Engineer: The target is a protein kinase domain-containing protein from an unclassified Streptomyces, possibly just one domain of it: MEYVAPERARGTTAPGGDLFSLGVTLYEAVEGVSPFRRDTATETLTAVLFDPPPAMRRAGRLGSLILRLLEKNPEKRPTVTEALSELADQDRTIRRTVRVSASAAAPPDAVRRPEKRS

The starting binder is a nanobody: QVQLVESGGGLVQAGGSLRLSCAASGFTSDNYIMWWYRQAPGKEREWVAAIEARNGRTWYADSVKGRFTISRDNAKNTVYLQMNSLKPEDTAVYYCNVMIILDYYNYDDYWGQGTQVTVSA

The predicted pose of the binder on its target:
Amino acid sequence: MEYVAPERARGTTAPGGDLFSLGVTLYEAVEGVSPFRRDTATETLTAVLFDPPPAMRRAGRLGSLILRLLEKNPEKRPTVTEALSELADQDRTIRRTVRVSASAAAPPDAVRRPEKRS
Amino acid sequence: QVQLVESGGGLVQAGGSLRLSCAASGFTSDNYIMWWYRQAPGKEREWVAAIEARNGRTWYADSVKGRFTISRDNAKNTVYLQMNSLKPEDTAVYYCNVMIILDYYNYDDYWGQGTQVTVSA
């Protein structure tokens, strides 16, 4: 239940519901705790529906993406393309700082994922 | 059998007030959330207010915060929506819904038939 998008819990299917589920997975992987799990099923559901995710402590720059994936309104979530672009920007930054001799091989402004997301 | 019966809809001028009622019967659990939804012509159904029965917590959509109040009368098993400062964009059929939580994976939900609210300019 804690991975189900709020709109799906209300019986509505919207584009990007899987992105909410990804956001919960990433949040838990980074912070070590579920953003929405509570002591009871009812409290877990109301947390999914209505509670903002807690502020992230361990996420660095990835935190803003994860919190946007967890937007209650699916129209405010990034699209798949926007999420991949943000991940590629983080990966491109990491690769640029490490790659002196391989700079010609790096794709320009590529959609690349950082190694440490999750 | 679970039954939800809405009442209190009608025609009102902008700035006015209405109180909707939802009489619920046919279940005994206190692990439920009561909802008010609305659907304007040509638009998708949207939630406006919710109340958790056991602890009385309430929630509101941004479009109605400060104007609408959901409340519950445990003795009559009735949920109300007090609607103040009504606007023409509040015109819709208003539906009561109960979401009965069974466990972490399952809930049942039931809908009333709806009551029309019309707000004239």
């Amino acid at each position: 239940m804690e991975y189900v998008a709020p709109e799906r819990a209300r019986g509505t299917t919207a584009p990007g519901g899987d992105l909410f589920s990804l956001g919960v997975t990433l949040y838990e992987a980074v912070e070590g705790v579920s953003p929405f799990r509570r002591d009871t099923a009812t409290e877990t559901l109301t947390a999914v529906l209505f509670d903002p995710p807690p502020a992230m402590r361990r996420a660095g720059r990835l935190g803003s993406l994860i919190l946007r994936l967890l937007e209650k309104n699916p129209e405010k979530r990034p699209t798949v393309t926007e999420a991949l672009s943000e991940l590629a920007d983080q990966d491109r930054t990491i690769r640029r700082t490490v790659r002196v001799s391989a700079s010609a091989a790096a794709p320009p402004d590529a959609v690349r994922r950082p190694e440490k997301r999750s | 059998q679970v039954q939800l019966v809405e009442s209190g809809g009608g025609l009102v001028q902008a700035g006015g007030s209405l109180r909707l009622s939802c009489a619920a019967s046919g279940f005994t659990s206190d692990n439920y959330i009561m909802w008010w939804y609305r659907q304007a012509p040509g638009k998708e159904r949207e939630w406006v207010a919710a109340i958790e029965a056991r602890n009385g917590r309430t929630w509101y959509a941004d479009s109605v915060k400060g104007r609408f109040t959901i409340s519950r009368d445990n003795a009559k098993n009735t949920v109300y929506l007090q609607m103040n400062s009504l606007k023409p964009e509040d015109t819709a059929v208003y539906y009561c819904n109960v979401m009965i939580i069974l466990d972490y994976y399952n809930y049942d939900d039931y809908w009333g038939q709806g009551t029309q609210v019309t707000v004239s300019a």

With each chain numbered sequentially, how does it sit?

Analyst: Mainly against the target's helical stretch from Ala41 to Phe50. Binder Trp35, Trp47, Ala50 and Trp59 gather around target Phe50, while binder Arg57 forms a salt bridge with target Asp51. Binder Ile33 meets target Thr46, and binder Glu52 meets target Thr42. In the binder's CDR3 loop, Ile101 and Tyr104 lie against target Ala41 and its neighbours, and Tyr107 hydrogen-bonds to the backbone of target Ala9. All structures and outcomes here are computed, with no experimental check.

Engineer: What do Ala50Gly, Glu52Gln and Arg57Asp do in CDR2?

Analyst: The variant is predicted to bind worse, and it docks differently. Gly50 lacks alanine's contact with target Phe50. Gln52 leaves target Thr42 to hydrogen-bond with the backbone of target Ala9 and Arg10, and the reversed charge at 57 pairs with target Arg8 instead of Asp51. The new polar contacts apparently don't make up for the old arrangement.

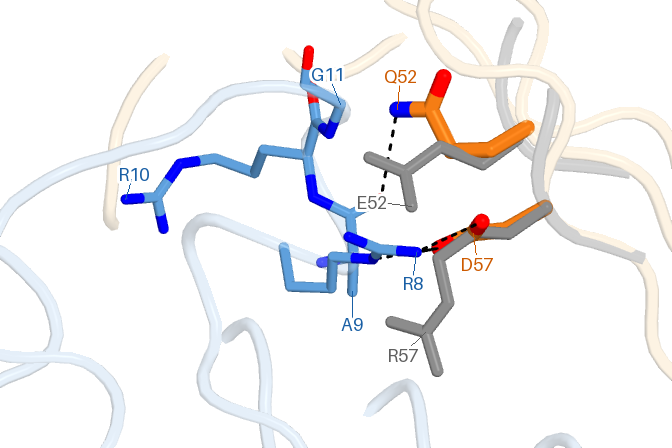
Glu52Gln and Arg57Asp near target Arg8 to Gly11, with the old binder laid onto the new pose, old side chains gray, new ones orange and target residues blue. Dashes in these pictures mark polar contacts in a single prediction; the discussion ignores those that don't recur across predictions.

Engineer: And Asn31Lys, Glu52Asp and Arg57Ser?

Analyst: They underperform the starting design badly in silico. Ser57 loses the salt bridge to target Asp51, the shorter Asp52 only grazes target Thr42 and Thr46, and Lys31 finds no steady partner. CDR3 also loses contacts with target Leu45 and Arg38. The missing charge pair is a plausible cause, but it isn't isolated.

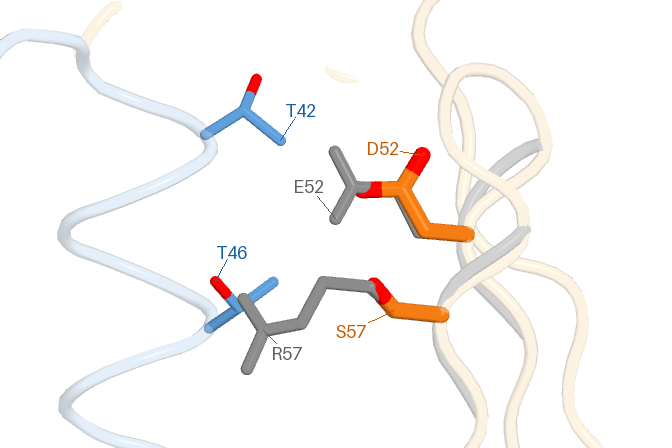
Glu52Asp and Arg57Ser with target Thr42 and Thr46, the old binder laid onto the new pose.

Engineer: What about Trp35Asp, Trp59Ile and Asp103Trp?

Analyst: Predicted binding is far worse, and no reliable pose emerges. Trp35 covered target Arg10, Leu49 and Phe50, and Trp59 covered target Thr46 and Phe50, whereas Asp103 was peripheral. Removing both rings and putting a charge beside that hydrophobic patch probably dismantles the core.

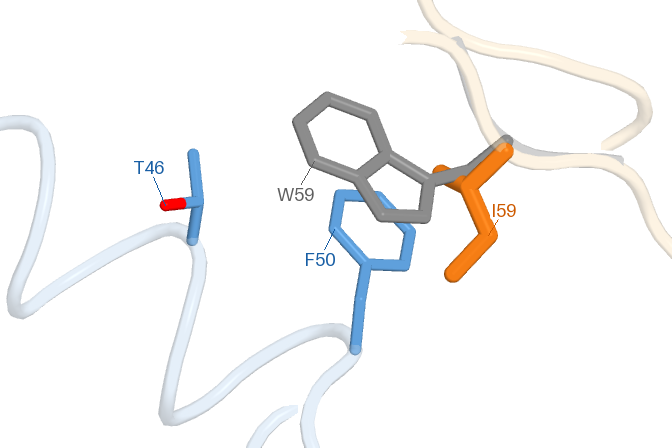
Trp59Ile near target Thr46 and Phe50, the variant laid onto the earlier pose.

Engineer: How does Tyr107Phe fare?

Analyst: Predicted binding is about the same. Without the hydroxyl, the hydrogen bond to target Ala9's backbone gives way to packing against that residue, seemingly an even trade. The starting design remains the running best.

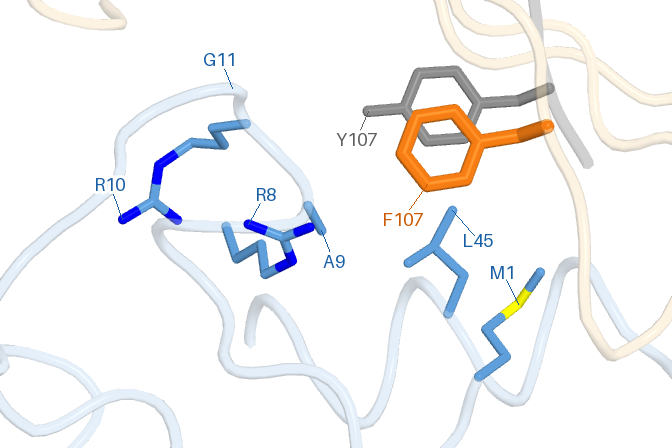
Tyr107Phe with target Met1, Arg8 to Gly11 and Leu45.

Engineer: And Ile101Val, also in CDR3?

Analyst: It is predicted to bind better and becomes the running best. Valine, one carbon smaller, keeps target Ala41 and Thr42 but gives up Leu45. Meanwhile, binder Glu52 gains packing and a hydrogen bond with target Thr46. Less bulk may let the helix settle more comfortably against the binder.

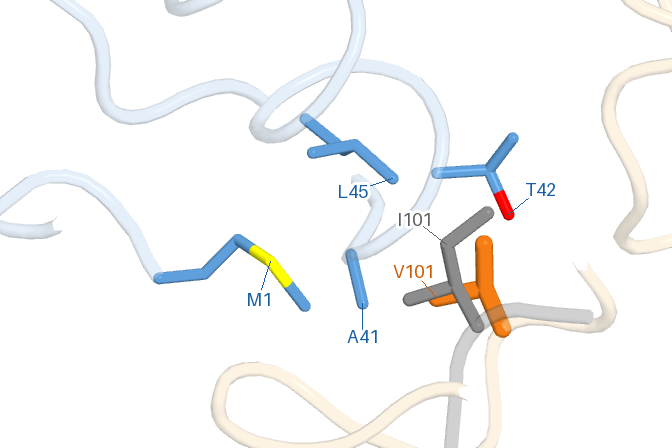
Ile101Val with target Met1, Ala41, Thr42 and Leu45, the old binder laid onto the new pose.

Engineer: What happens on adding Glu52Asp, Tyr104Phe and Tyr107Phe?

Analyst: The variant ties in silico and isn't kept. Asp52 loses the hydrogen bond to target Thr46, but no longer brings its negative charge close to target Glu43. Both phenylalanines pack against the target without their hydroxyl-mediated bonds, and binder Met99 reaches target Leu45. Gains and losses may cancel.

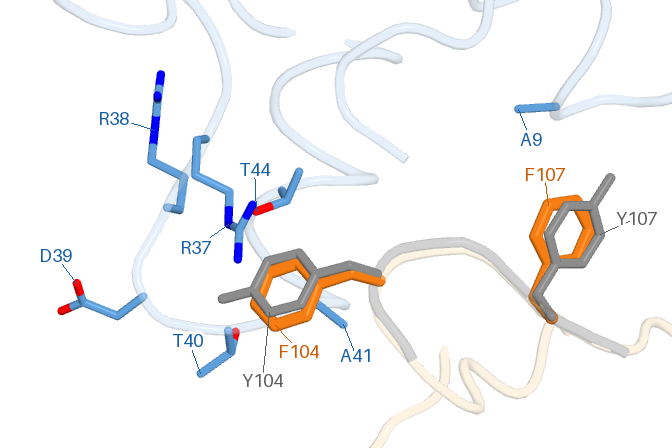
Tyr104Phe and Tyr107Phe with target Ala9, Arg37 to Ala41 and Thr44.

Engineer: What does Asp108Pro do in CDR3?

Analyst: It outperforms the running best in silico and is carried forward. Neither residue steadily touches the target, so the effect looks indirect. Binder Met99 and Tyr107 now pack against target Leu45, while binder Glu52 loses both its bond to target Thr46 and its closeness to Glu43. Proline restricts the backbone and may hold the loop in a useful shape.

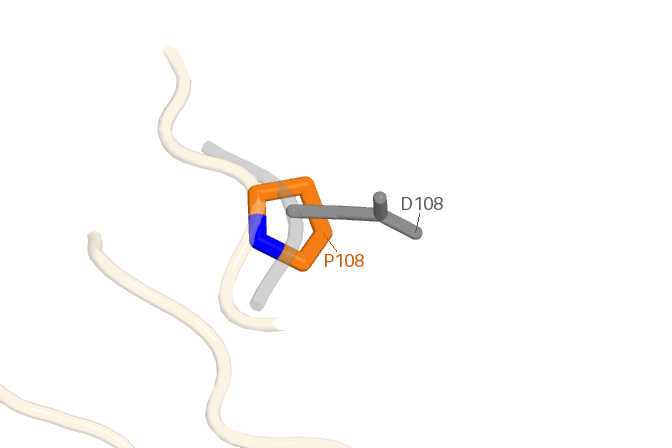
Asp108Pro, with no target residue close enough to draw.

Engineer: And Tyr107Phe beside that proline?

Analyst: There is no real change in predicted binding, so tyrosine stays. Either ring contacts target Met1, Ala9 and Leu45, which suggests the hydroxyl adds little.

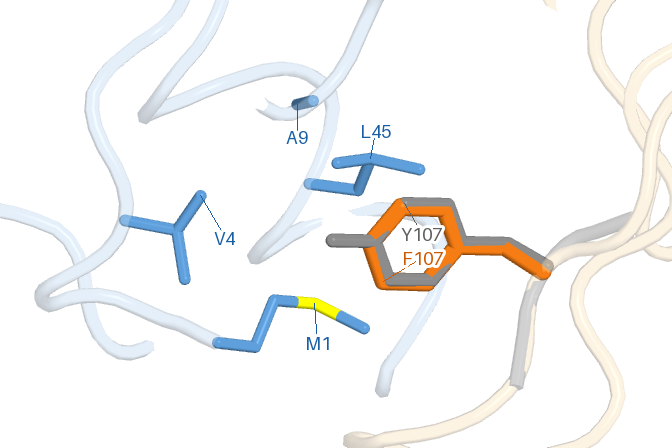
Tyr107Phe with target Met1, Val4, Ala9 and Leu45.

Engineer: How about Val101Leu, Tyr105Leu and Pro108Leu?

Analyst: Together they are predicted to weaken binding sharply. Leu101 reaches target Leu45, but binder Met99 and Tyr107 lose it, and Tyr107 also leaves target Ala9. Leu105 and Leu108 make no lasting contact. Extra bulk at 101 or the missing proline could be unsettling the loop.

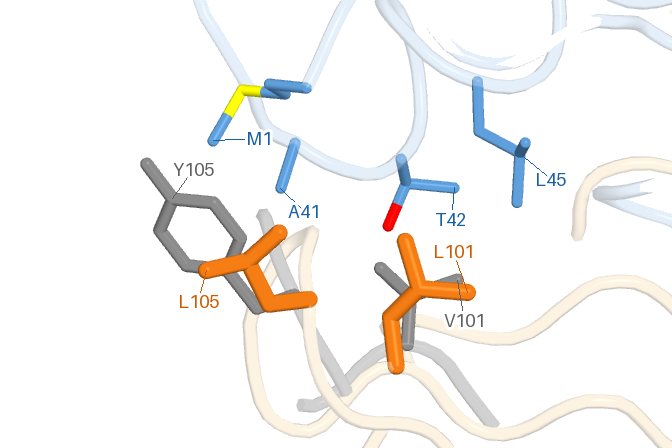
Val101Leu and Tyr105Leu with target Met1, Ala41, Thr42 and Leu45.

Engineer: What about Tyr32Ala in CDR1?

Analyst: It draws level in silico and isn't adopted. Neither side chain has a steady target contact, which fits a position outside the interface.

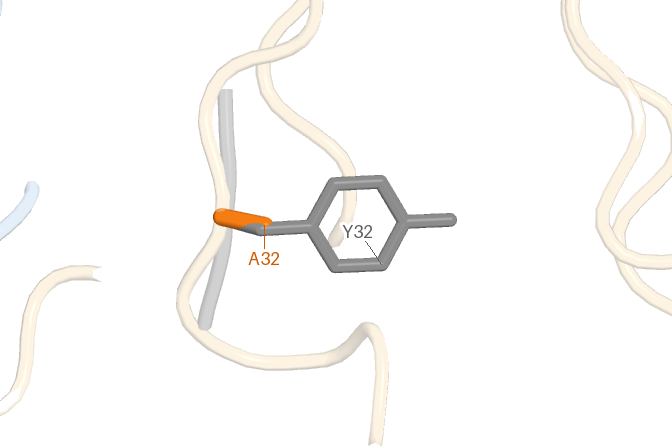
Tyr32Ala, with no target residue near enough to show.

Engineer: And next door, Ile33Gln?

Analyst: That is predicted to bind far worse. Isoleucine packed against target Leu45 and Thr46. Glutamine offers a hydrogen bond to Thr46 in place of that packing, and binder Tyr107 also loses target Leu45. This single mutation suggests that a polar bond is a poor substitute for a branched hydrophobic side chain here.

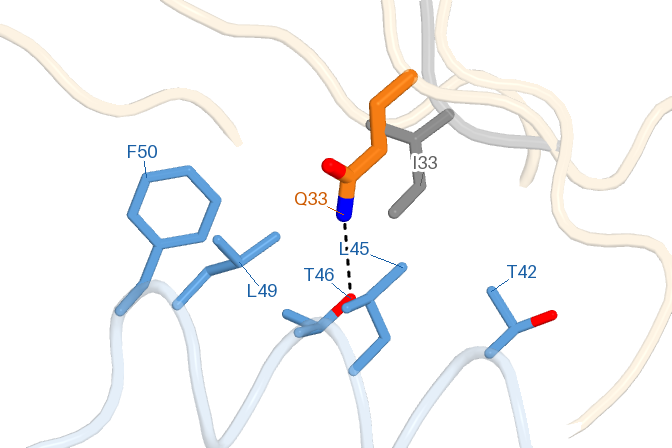
Ile33Gln with target Thr42, Leu45, Thr46, Leu49 and Phe50.

Engineer: What comes of Glu52Gln, Arg57Lys and Val101Tyr?

Analyst: The variant underperforms heavily in silico. Lysine keeps the positive charge but not the salt bridge to target Asp51, perhaps lacking arginine's reach. Gln52 only brushes the helix. Tyr101 touches the same target residues as valine, while binder Ile33 and Met99 lose target Leu45. Crowding is possible, though the causes can't be separated.

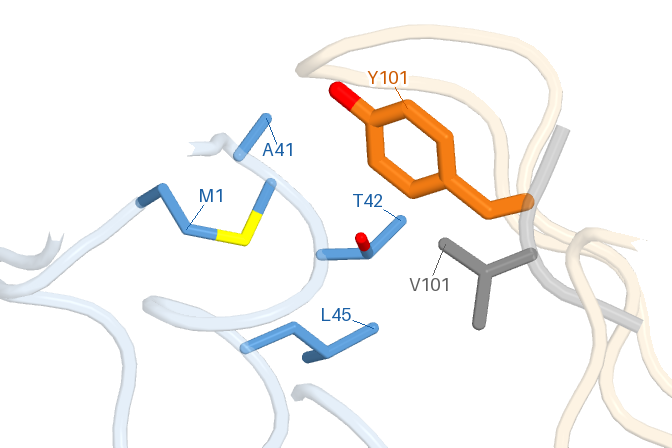
Val101Tyr with target Met1, Ala41, Thr42 and Leu45.

Engineer: And Asn31Tyr, Ile33Ser and Asp103Tyr?

Analyst: They are predicted to bind much worse, with no dependable pose. Binder Asn31 and Asp103 had only glancing contacts, so suspicion falls on losing Ile33's packing against target Leu45 and Thr46. The added tyrosines could also interfere.

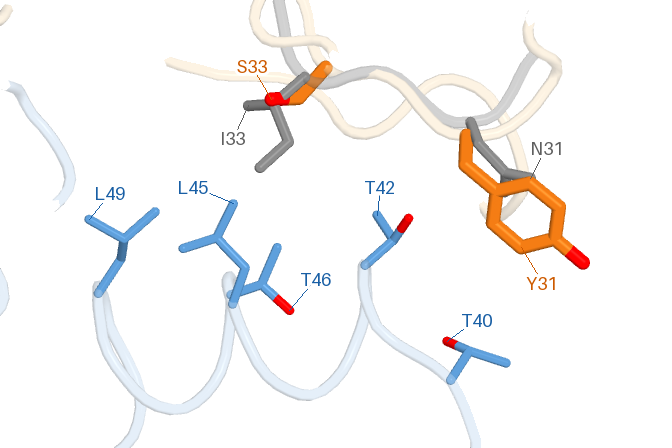
Ile33Ser and Asn31Tyr near target Thr42, Leu45 and Thr46, the variant laid onto the earlier pose.

Engineer: What about Val101Thr, Tyr104Phe and Tyr107His?

Analyst: Predicted binding holds steady, and the running best stays. Threonine, shaped like valine, keeps target Ala41 and Thr42, and His107 keeps target Ala9 and Leu45. Phe104 leaves tyrosine's site by target Arg37 for a more hydrophobic one that includes target Tyr3, Leu45 and Val48, with no net gain in this combination.

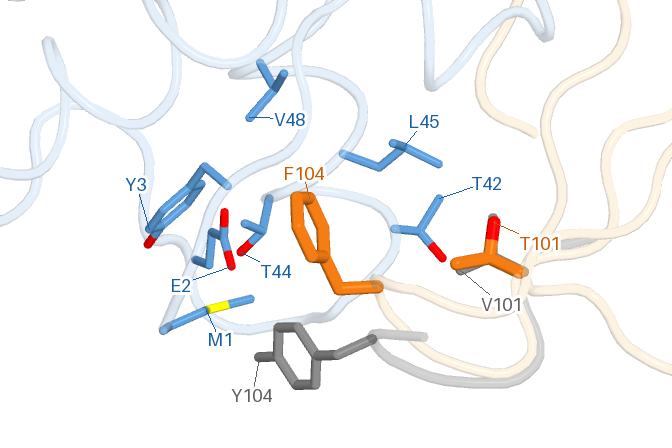
Tyr104Phe and Val101Thr with target Met1 to Tyr3, Thr42, Thr44, Leu45 and Val48.

Engineer: How does Ile33Pro do?

Analyst: It is predicted to weaken binding severely, and no convincing pose forms. Proline is nonpolar, but probably can't reproduce isoleucine's fit against target Leu45 and Thr46. It also removes a backbone hydrogen-bond donor and may distort the binder locally.

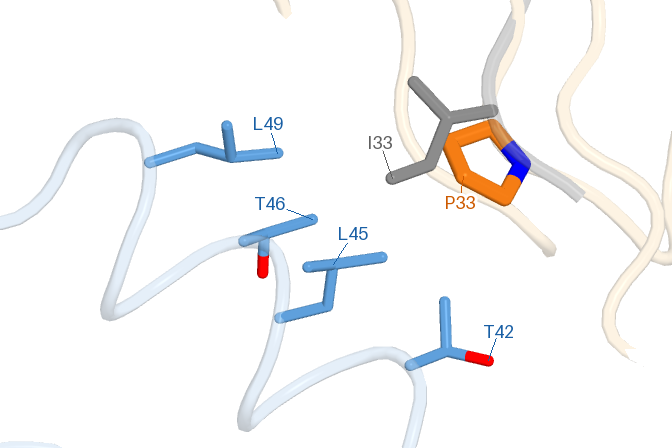
Ile33Pro near target Thr42, Leu45, Thr46 and Leu49, the variant laid onto the earlier pose.

Engineer: And Ala50Gly by itself?

Analyst: It underperforms by a wide margin in silico. The binder loses a methyl group's contact with target Phe50, and farther away Trp35, Met99 and Tyr107 lose target Arg10, Leu45 and Ala9, respectively. A cavity or a more flexible backbone could explain such a spreading effect.

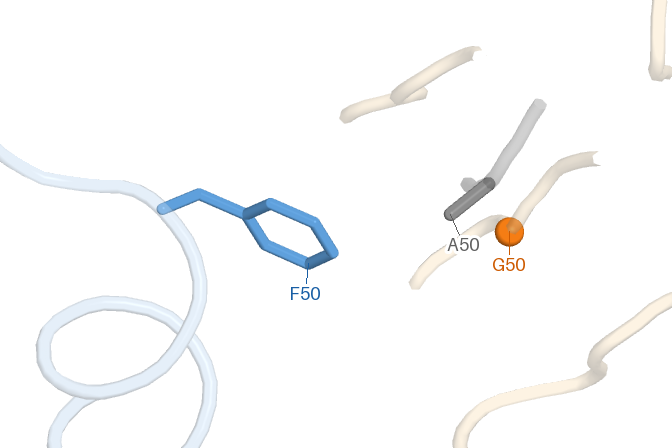
Ala50Gly beside target Phe50.

Engineer: What about Ala50Val?

Analyst: It is predicted to bind about as well, so alanine stays. Valine preserves the contact with target Phe50. Binder Trp47 loses target Arg10, while binder Glu52 regains its bond to target Thr46. The position seems to need a nonpolar side chain, with some room to spare.

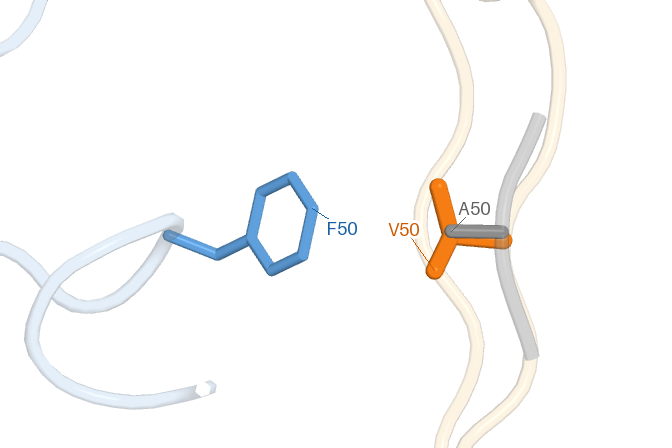
Ala50Val beside target Phe50.

Engineer: And Tyr104Trp?

Analyst: It makes little difference in silico and isn't kept. Tryptophan covers the same target residues, Met1, Arg37, Thr40, Ala41 and Thr44, without tyrosine's hydrogen bond to Arg37. Binder Asn31 gains one to target Thr42. The larger ring appears to fit without adding much.

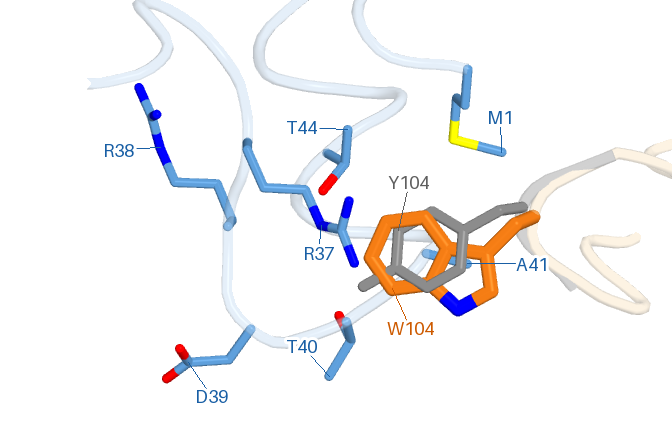
Tyr104Trp with target Met1, Arg37 to Ala41 and Thr44.

Engineer: What happens with Tyr32Ala, Tyr104Phe and Tyr107Phe together?

Analyst: The variant is predicted to bind better and becomes the running best. Phe104 leaves target Arg37 to sit among target Met1, Tyr3, Thr44, Leu45 and Val48. Phe107 keeps target Ala9 and Leu45, and Ala32 stays clear. Binder Val101 gains target Leu45 as Met99 loses it, and binder Glu52 bonds to target Thr46. Hydrophobic burial may help, but Phe104 made the same move in a variant that only tied, and the other mutations were neutral alone. The credit belongs to the combination.

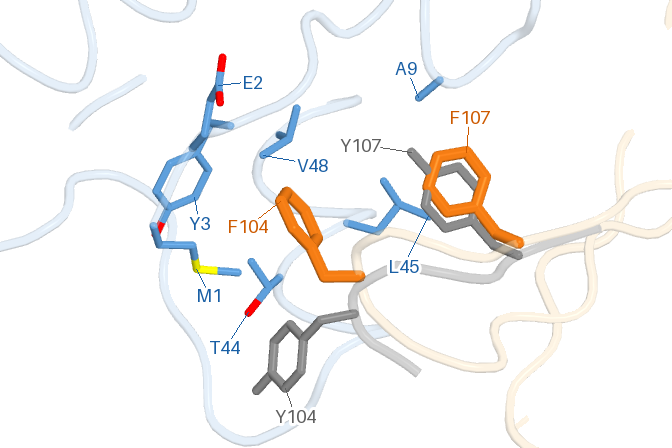
Tyr104Phe and Tyr107Phe with target Met1 to Tyr3, Ala9, Thr44, Leu45 and Val48.

Engineer: Which design is best overall?

Analyst: That one, carrying Tyr32Ala, Ile101Val, Tyr104Phe, Tyr107Phe and Asp108Pro. It is predicted to bind far better than the start, with a confidently modelled interface.

Its sequence is: QVQLVESGGGLVQAGGSLRLSCAASGFTSDNAIMWWYRQAPGKEREWVAAIEARNGRTWYADSVKGRFTISRDNAKNTVYLQMNSLKPEDTAVYYCNVMIVLDFYNFPDYWGQGTQVTVSA

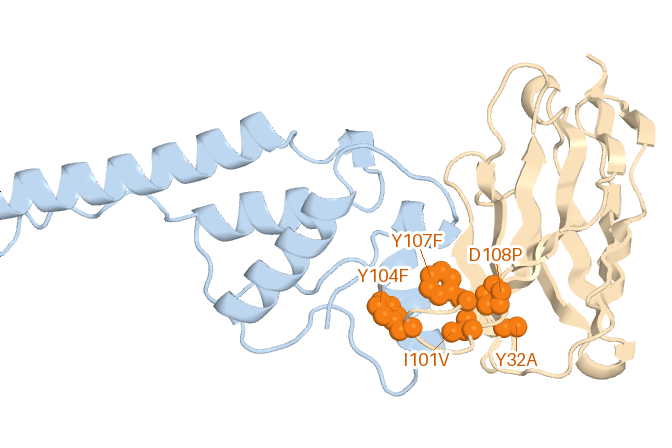
The final complex, target pale blue and binder pale orange, with side chains that differ from the start as orange spheres.

Engineer: So what does this target want from a binder?

Analyst: The predictions favor hydrophobic cover along its helix. Around target Phe50, that means binder Trp35, Trp47 and Trp59, with alanine or valine at 50. Against target Leu45 and Thr46, they favor binder Ile33. Binder Arg57 supplies the salt bridge to target Asp51, and every variant replacing it fared worse in silico, though always alongside other mutations. Binder Glu52 can hydrogen-bond to target Thr46, despite lying near the like charge of target Glu43.

In CDR3, they favor a compact branched residue at 101, proline at 108 and aromatic rings at 104 and 107, whose hydroxyls appear dispensable. They argue clearly against glutamine or proline at 33 and glycine at 50. From combined mutations, and so less firmly, they also warn against bulk at 101 and against stripping away the tryptophans around target Phe50.